Swaps in a minibinder against a rhodanese-like protein

The target is a rhodanese-like domain-containing protein from a Saprospiraceae bacterium.

Target sequence: MDSTCVIPRWQLLKQDLINLDADAFLQAVEQHKNAVLLDVRTKQEFDSGSLPGAKHLNYFSYSFLDELEQLDRSRTYFLFCRTGRRSVRAGILMKNWGFQKLVHLDGGLTALPKSLADL

Starting binder sequence: QEDFEEFIKTEEDAEFIASFMEERLDFMLDFLKNGSPAARKKFKEIYKKIIAEAIEKYKKLKQ

Predicted starting complex, target first:
């Protein structure tokens, strides 16, 4: 605790989710054609570039929780943000609201290889 | 209604607001585990209030 191991709460909560590294995440997205790829960043961040096919749902939007309630909870959701902080929190909310198949991009967009420079 | 997106646009804005909420969100998880309609309505109200408070704090720091 008092050494170098001050772990932010969202990183502890991450353990309750299925986390994939960048290569595994992108492969899984390609294999699940009916899944929802969900970018929970701000609109400005989303407009500057996102993963192909991503749907936008801003974690900080006024209607965020109302929109989550409207989603089909049986579908698979691939969640990401820039670093993982927002997407882990979104994933925990969704899990507690009965979403069944949630996959998180560990490290967020910052974990992507530079070969995906179109982001 | 209220437009949080007018005040939370950049990566810097988002990181500040997210870090402020980090300390407050554990309280909110218990509301979700109950699952009743009333608890969910109350959770949504608290969630929006926490973001609004974080925006107000952030505005003061930027002045």

All structures and binding effects here are computed predictions, not measurements.

1. Binder E11 forms a salt bridge with target R82 but lies near the like-charged target E45, while binder L25, also in helix 1, rests on target R89. Is complex formation predicted to be favoured or disfavoured by E11Q/L25K? Result: Disfavoured, relative to the starting design. The mutant cannot be placed reliably on the target. Losing the salt bridge or putting a lysine beside an arginine could each be responsible.

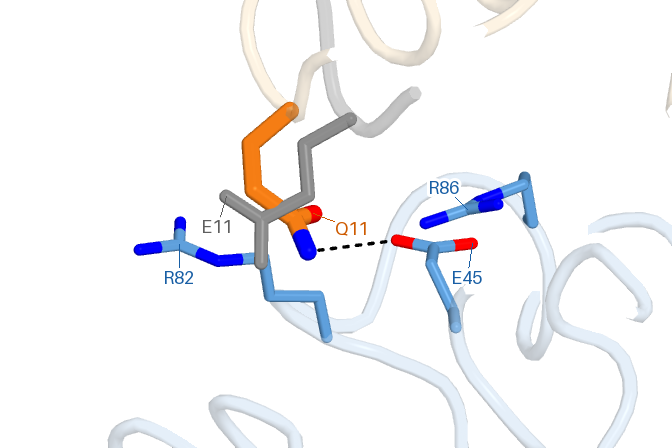
E11Q is shown with the old side chain in gray, the new one in orange, and target E45, R82 and R86 in blue. Throughout, dashed lines are the polar contacts of just the one model drawn; some don't hold up in repeat predictions, and the text doesn't count them.

2. Binder A18, in helix 1, touches target R85. Is the A18L mutant predicted to bind better than, worse than or the same as the starting design? Result: Better. Leucine keeps that contact and also reaches target F60 and R86, probably filling space that alanine leaves empty. A18L is carried forward.

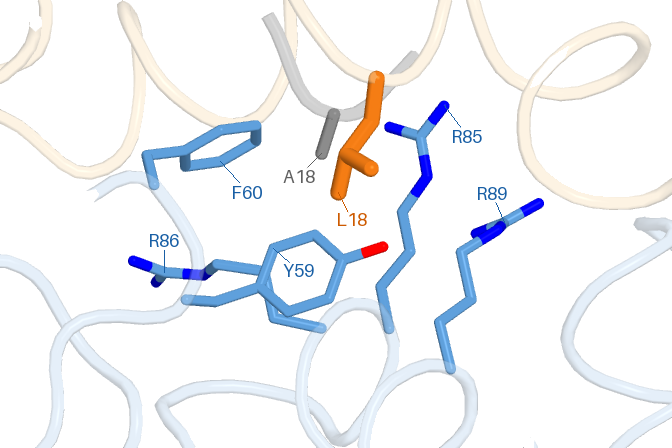
A18L is shown among target Y59, F60, R85, R86 and R89.

3. In the binder's opening loop, E5 contacts target N58 and S61, and I8 lies on target F60. In its helices, L32 meets target N96 and W97, and R40 also meets W97. If we introduce E5D/I8Y/L32V/R40K, should we expect improvement? Result: No, expect a decline. D5 gains a hydrogen bond to the target K43 backbone and K40 stays on W97, but Y8 leaves F60 and V32 loses N96. Poorer packing at either site may be the cause.

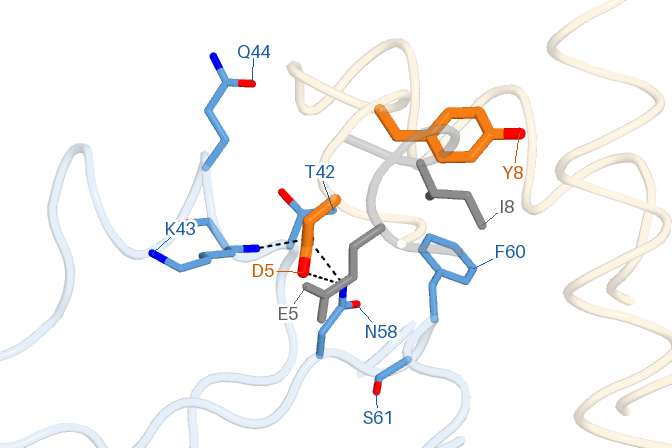
E5D/I8Y is shown near target T42, K43, Q44, N58 and F60.

4. Binder Y47, in helix 2, sits against target Y59, F64 and L65. Does predicted binding rise after Y47K? Result: No, it stays flat. Lysine gives up F64 and L65 but still lies along Y59 and hydrogen-bonds to its backbone, which may offset the lost packing. The swap is not kept.

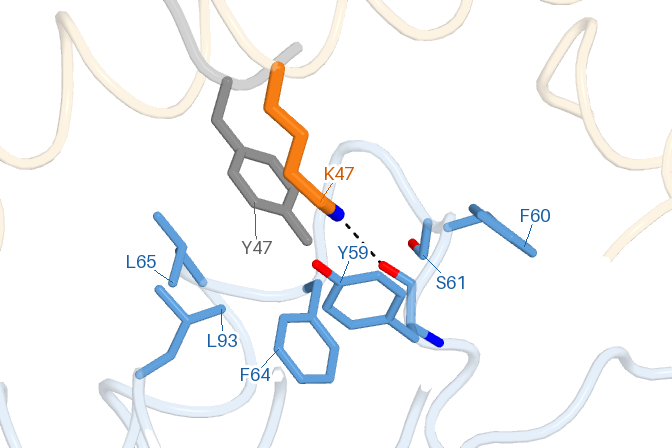
Y47K is shown beside target Y59, F64 and L65.

5. Along binder helix 1, E15 pairs with target R85, L18 touches target F60, R85 and R86, and D26 forms salt bridges with target R9 and R89. Is modelled complex formation favoured or disfavoured by E15D/L18K/D26W? Result: Strongly disfavoured. The shorter D15 hardly reaches R85, K18 keeps F60 but sits near the positive R86, and W26 lies against target R9 and L13. Lost salt bridges are a plausible cause, though no single swap is isolated.

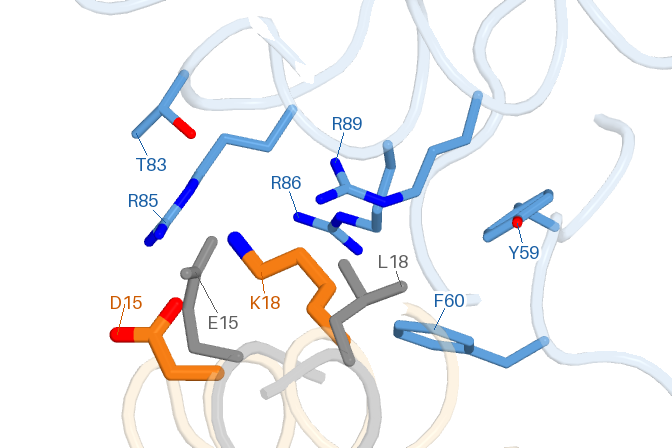
E15D/L18K is shown with target F60, R85, R86 and R89.

6. Binder D26 pairs with target R9 and R89, and binder F43, in helix 2, nestles against target L65 and L93. Is D26V/F43E predicted to bind better than, worse than or the same as the best design so far? Result: Far worse. V26 touches R9 without a charge to match it, and E43 only grazes target L65 and W97. The chemistry looks mismatched at both sites, with a nonpolar group facing arginines and an acid facing a hydrophobic patch.

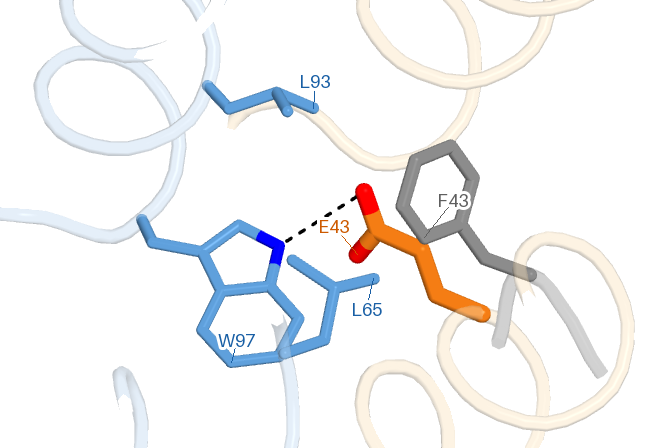
F43E is shown facing target L65, L93 and W97.

7. Binder L18 contacts target F60, R85 and R86. Further along helix 1, L29 rests on target I92 and L93, and its backbone hydrogen-bonds to target N96. Should we expect L18R/L29K to improve the binder? Result: No, expect no meaningful change. R18 extends to target W10 and R89 as well, while K29 loses the leucine's contacts and approaches the positive target R9. A gain and a loss may be cancelling, and neither swap is kept.

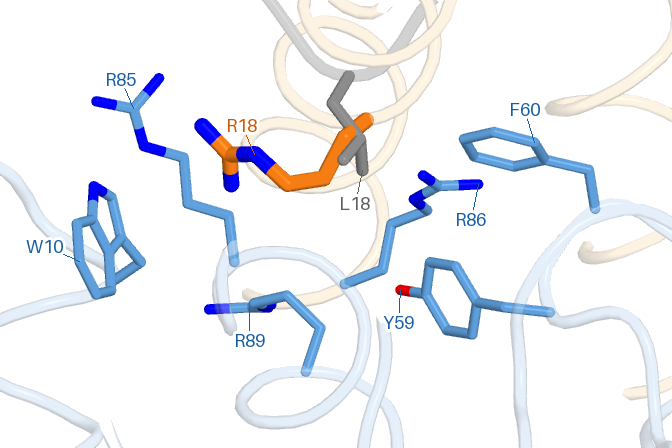
L18R is shown among target W10, F60, R85, R86 and R89.

8. Binder I8 in the loop, L18 in helix 1 and I51 in helix 2 all touch target F60. Does computed binding rise after I8K/L18F/I51V? Result: No, it stays flat. F18 has the same partners as leucine, K8 makes no lasting contact, and V51 shifts to target Y62. Position 18 seems to have room for a ring, but the best design so far is unchanged.

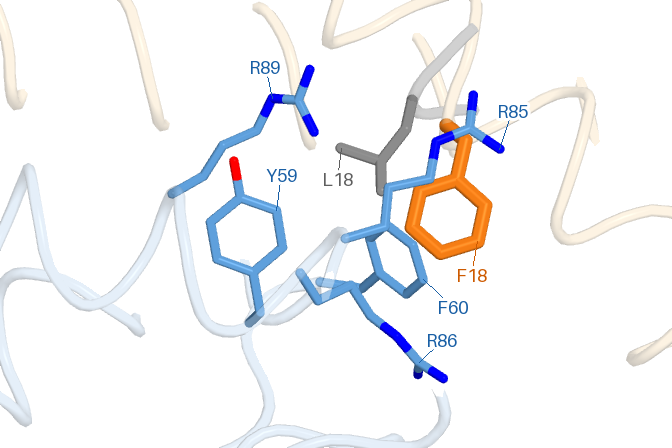
L18F is shown beside target F60, R85 and R86.

9. Binder L29 contacts target I92, L93 and N96. Is complex formation predicted to be favoured or disfavoured by L29K alone? Result: Disfavoured. Lysine again abandons these contacts and lies near target R9, so lost hydrophobic packing and charge repulsion are likely reasons. This suggests that L18R compensates for a real cost in mutant 7.

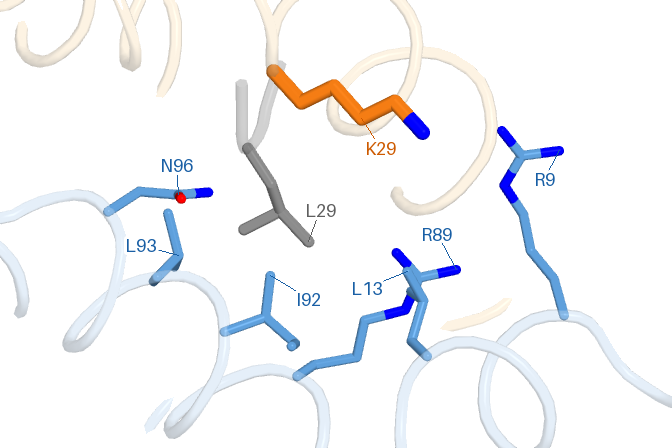
L29K is shown with target R9, I92, L93 and N96.

10. In binder helix 2, R40 leans on target W97, and Y47 on target Y59, F64 and L65. Is predicted binding better, worse or the same with R40K/Y47F? Result: Better. F47 keeps the tyrosine's partners, and K40 retains W97 while adding a hydrogen bond to the target N96 backbone. Binder D30 also gains a salt bridge with target R9. The new bonds or the better match of a less polar ring could explain the gain, and both swaps are carried forward.

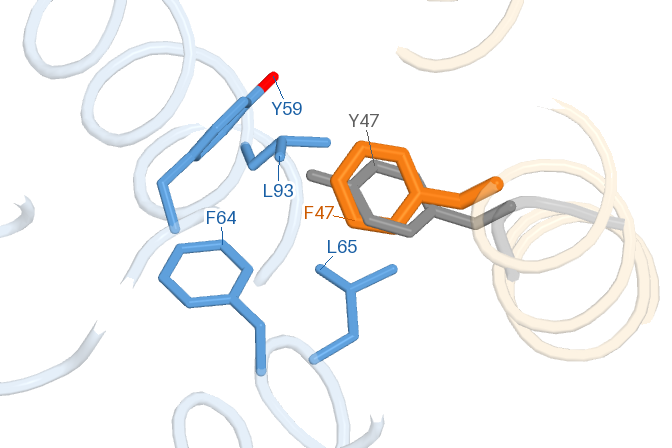
Y47F is shown against target Y59, F64, L65 and L93.

11. Binder E11 touches target R82 and lies near target E45, while binder L32 rests on target N96 and W97. If we introduce E11L/L32Y, should we expect improvement? Result: No, expect a steep decline. No dependable bound structure emerges, so contacts cannot explain the drop. Tyrosine may be too bulky beside W97, or leucine may suit the charged surroundings of position 11 poorly.

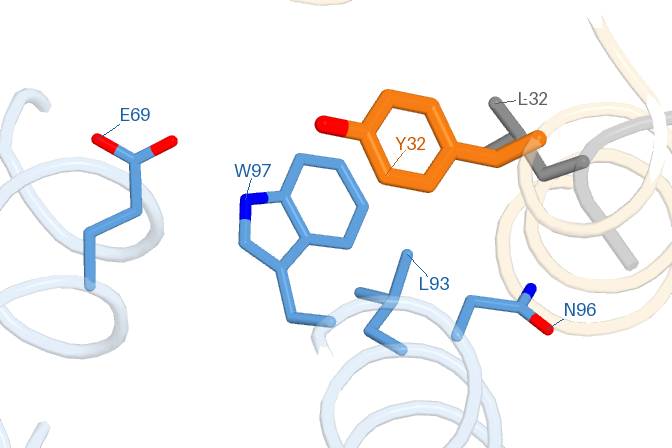
L32Y, laid onto the earlier design's pose, is shown near target E69, L93, N96 and W97.

12. In the binder's loop, E2 just brushes target Y62, and F4 covers target F60, S61 and Y62. Does predicted binding rise after E2I/F4I? Result: No, it stays flat. I4 keeps only F60, while I2 settles against Y62, so the packing seems merely redistributed. Neither swap is kept.

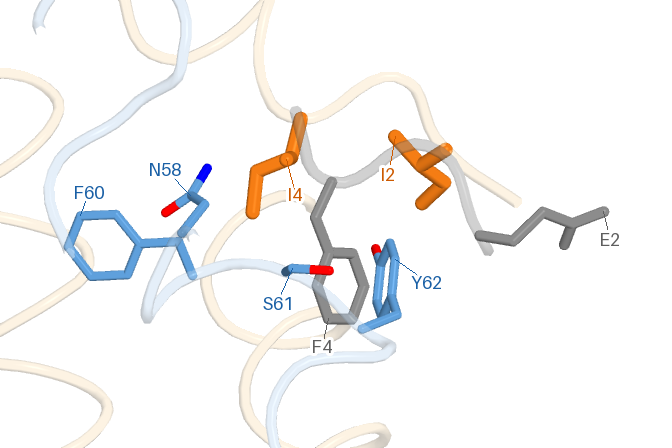
E2I/F4I is shown with target N58, F60, S61 and Y62.

13. Binder D26 touches target R9 and forms a salt bridge with target R89. Is modelled complex formation favoured or disfavoured by D26R? Result: Strongly disfavoured. R26 loses the salt bridge and scarcely meets R9. This lone swap points to a need for negative charge beside these arginines, in agreement with the large losses in mutants containing D26W and D26V.

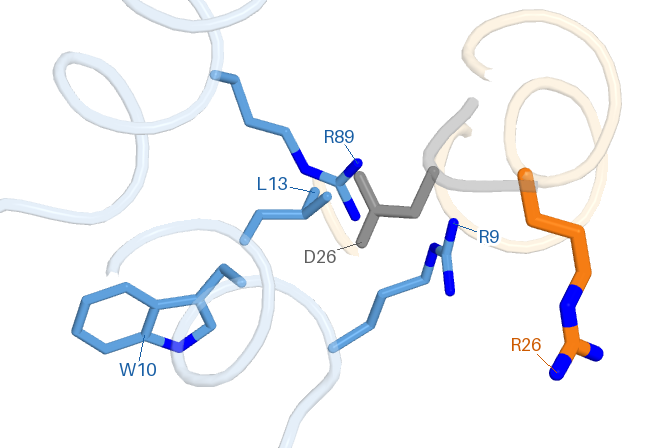
D26R is shown near target R9, W10, L13 and R89.

14. In binder helix 1, E15 pairs with target R85, L18 contacts target F60, R85 and R86, and M21 also lies on F60. Is E15Y/L18R/M21Q predicted to bind better than, worse than or the same as the best design so far? Result: Far worse. The mutant's position on the target is uncertain. Since L18R is tolerated in mutant 7, suspicion falls on removing the acid at 15 or placing a polar glutamine against F60.

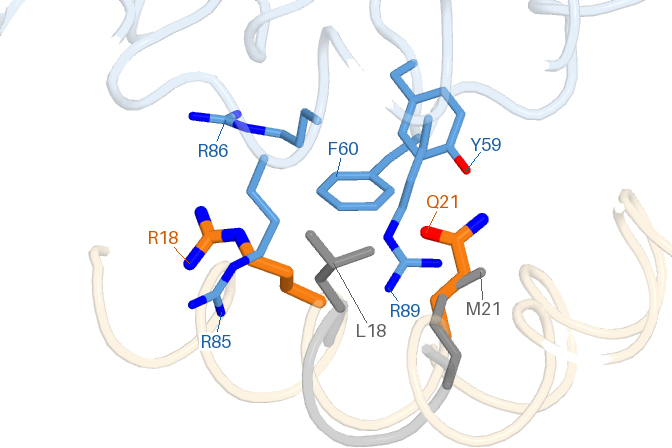
L18R/M21Q is shown with target Y59, F60, R85, R86 and R89.

15. Binder F4 covers target F60, S61 and Y62, binder A14 in helix 1 touches target F60 and R86, and binder I51 also meets F60. Should we expect F4P/A14R/I51L to improve the binder? Result: Yes, improvement is expected. P4 retains Y62, L51 spreads across F60, S61 and Y62, and R14 keeps F60 while forming a salt bridge with target E45. That bridge and the leucine's wider reach may outweigh the closeness of R14 to target R86. All three swaps are carried forward.

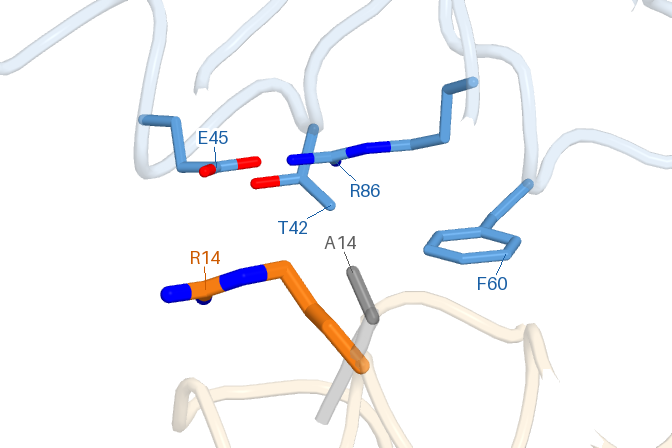
A14R is shown beside target T42, E45, F60 and R86.

16. Binder E2 in the loop and I55 in helix 2 only skim target Y62. In helix 1, E11 pairs with target R82 and S19 hydrogen-bonds to target R85. Does computed binding rise after E2L/E11N/S19G/I55L? Result: Yes, it rises. The L2 backbone hydrogen-bonds to Y62, but N11, G19 and L55 make little contact, so the contacts explain the gain poorly. Removing an acid near target E45 might help. All four swaps are carried forward.

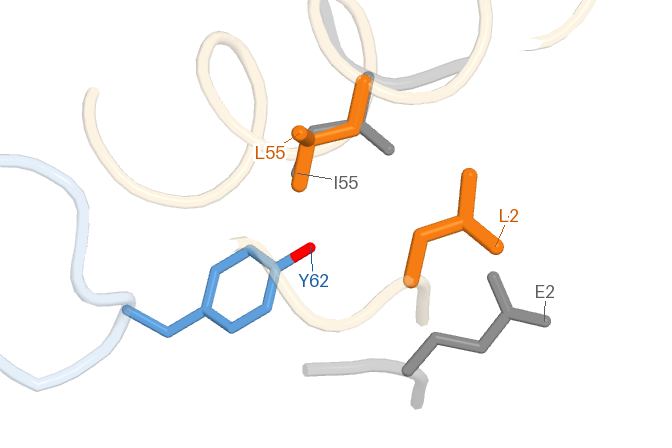
E2L/I55L is shown around target Y62.

17. Binder R14 pairs with target E45 and, like binder I17, touches target F60. Binder L32 rests on target N96 and W97, and binder K48 touches target Y62 and pairs with target D66. Is complex formation predicted to be favoured or disfavoured by R14H/I17V/L32E/K48D? Result: Strongly disfavoured. H14 and V17 still touch F60, D48 still touches Y62, and E32 exchanges packing for a hydrogen bond to W97. Both salt bridges are gone, which probably contributes.

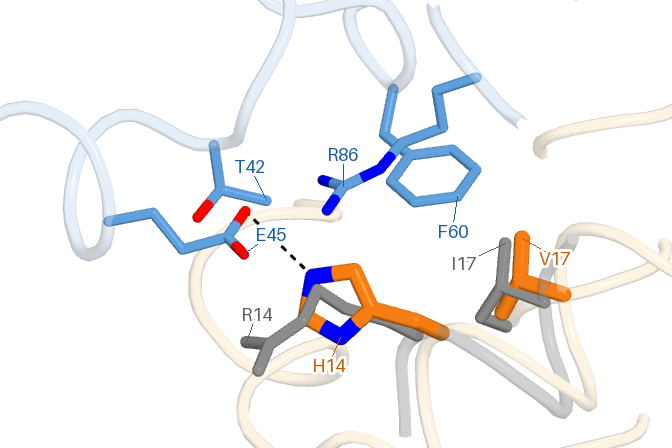
R14H/I17V is shown with target T42, E45, F60 and R86.

18. In binder helix 2, F43 and F47 together cover target Y59, F64, L65, L93 and W97. Binder K44 pairs with target D66 and E69, and binder K48 also with D66. Is predicted binding better, worse or the same with F43L/K44A/F47M/K48M? Result: Far worse. No trustworthy placement is found. The swaps remove both rings and both positive charges, and either loss could undermine this helix's hold.

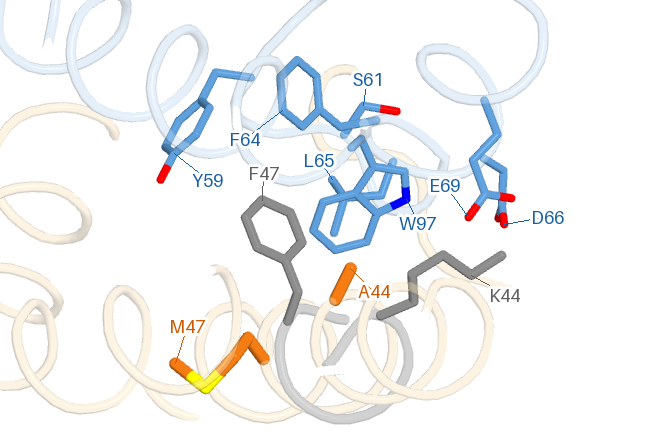
K44A/F47M, laid onto the earlier design's pose, is shown with target Y59, F64, L65, D66 and E69.

The best design overall is mutant 16, which carries E2L/F4P/E11N/A14R/A18L/S19G/R40K/Y47F/I51L/I55L. It is predicted to bind far better than the start, with a confidently modelled interface.

Final sequence: QLDPEEFIKTNEDREFILGFMEERLDFMLDFLKNGSPAAKKKFKEIFKKILAEALEKYKKLKQ

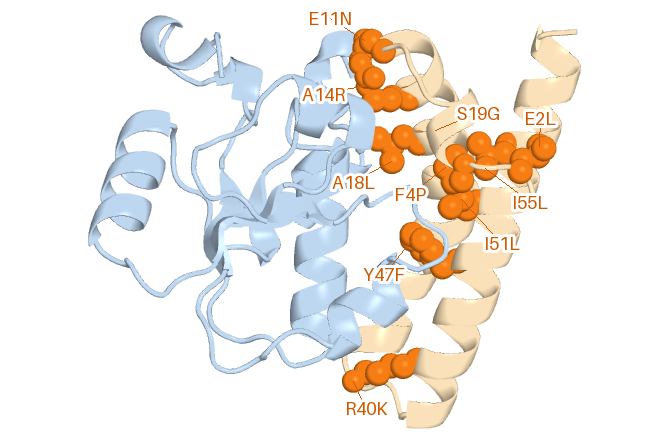
The whole final complex is shown with the target in pale blue, the binder in pale orange, and side chains that differ from the start as orange spheres.

The predictions favour a binder that surrounds target F60 and Y62 with nonpolar side chains, here P4, I8, I17, L18, M21 and L51. At position 18, leucine outperforms alanine, and larger residues appear tolerated. Binder L29, L32, F43 and F47 cover further hydrophobic surface around target L65, I92, L93 and W97. Lysine is costly at 29, although it can replace tyrosine at 47 with little effect.

Around this packing, the predictions favour matched charges: acids at binder 22 and 26 facing target R85 and R89, arginine at 14 facing target E45, and lysines at 44 and 48 facing target D66 and E69. Of these, only position 26 is tested alone. Avoid positive charge at binder 26 or 29. On the weaker evidence of combined swaps, also avoid replacing L32, making 21 or 43 polar, or stripping helix 2 of its interface rings and lysines.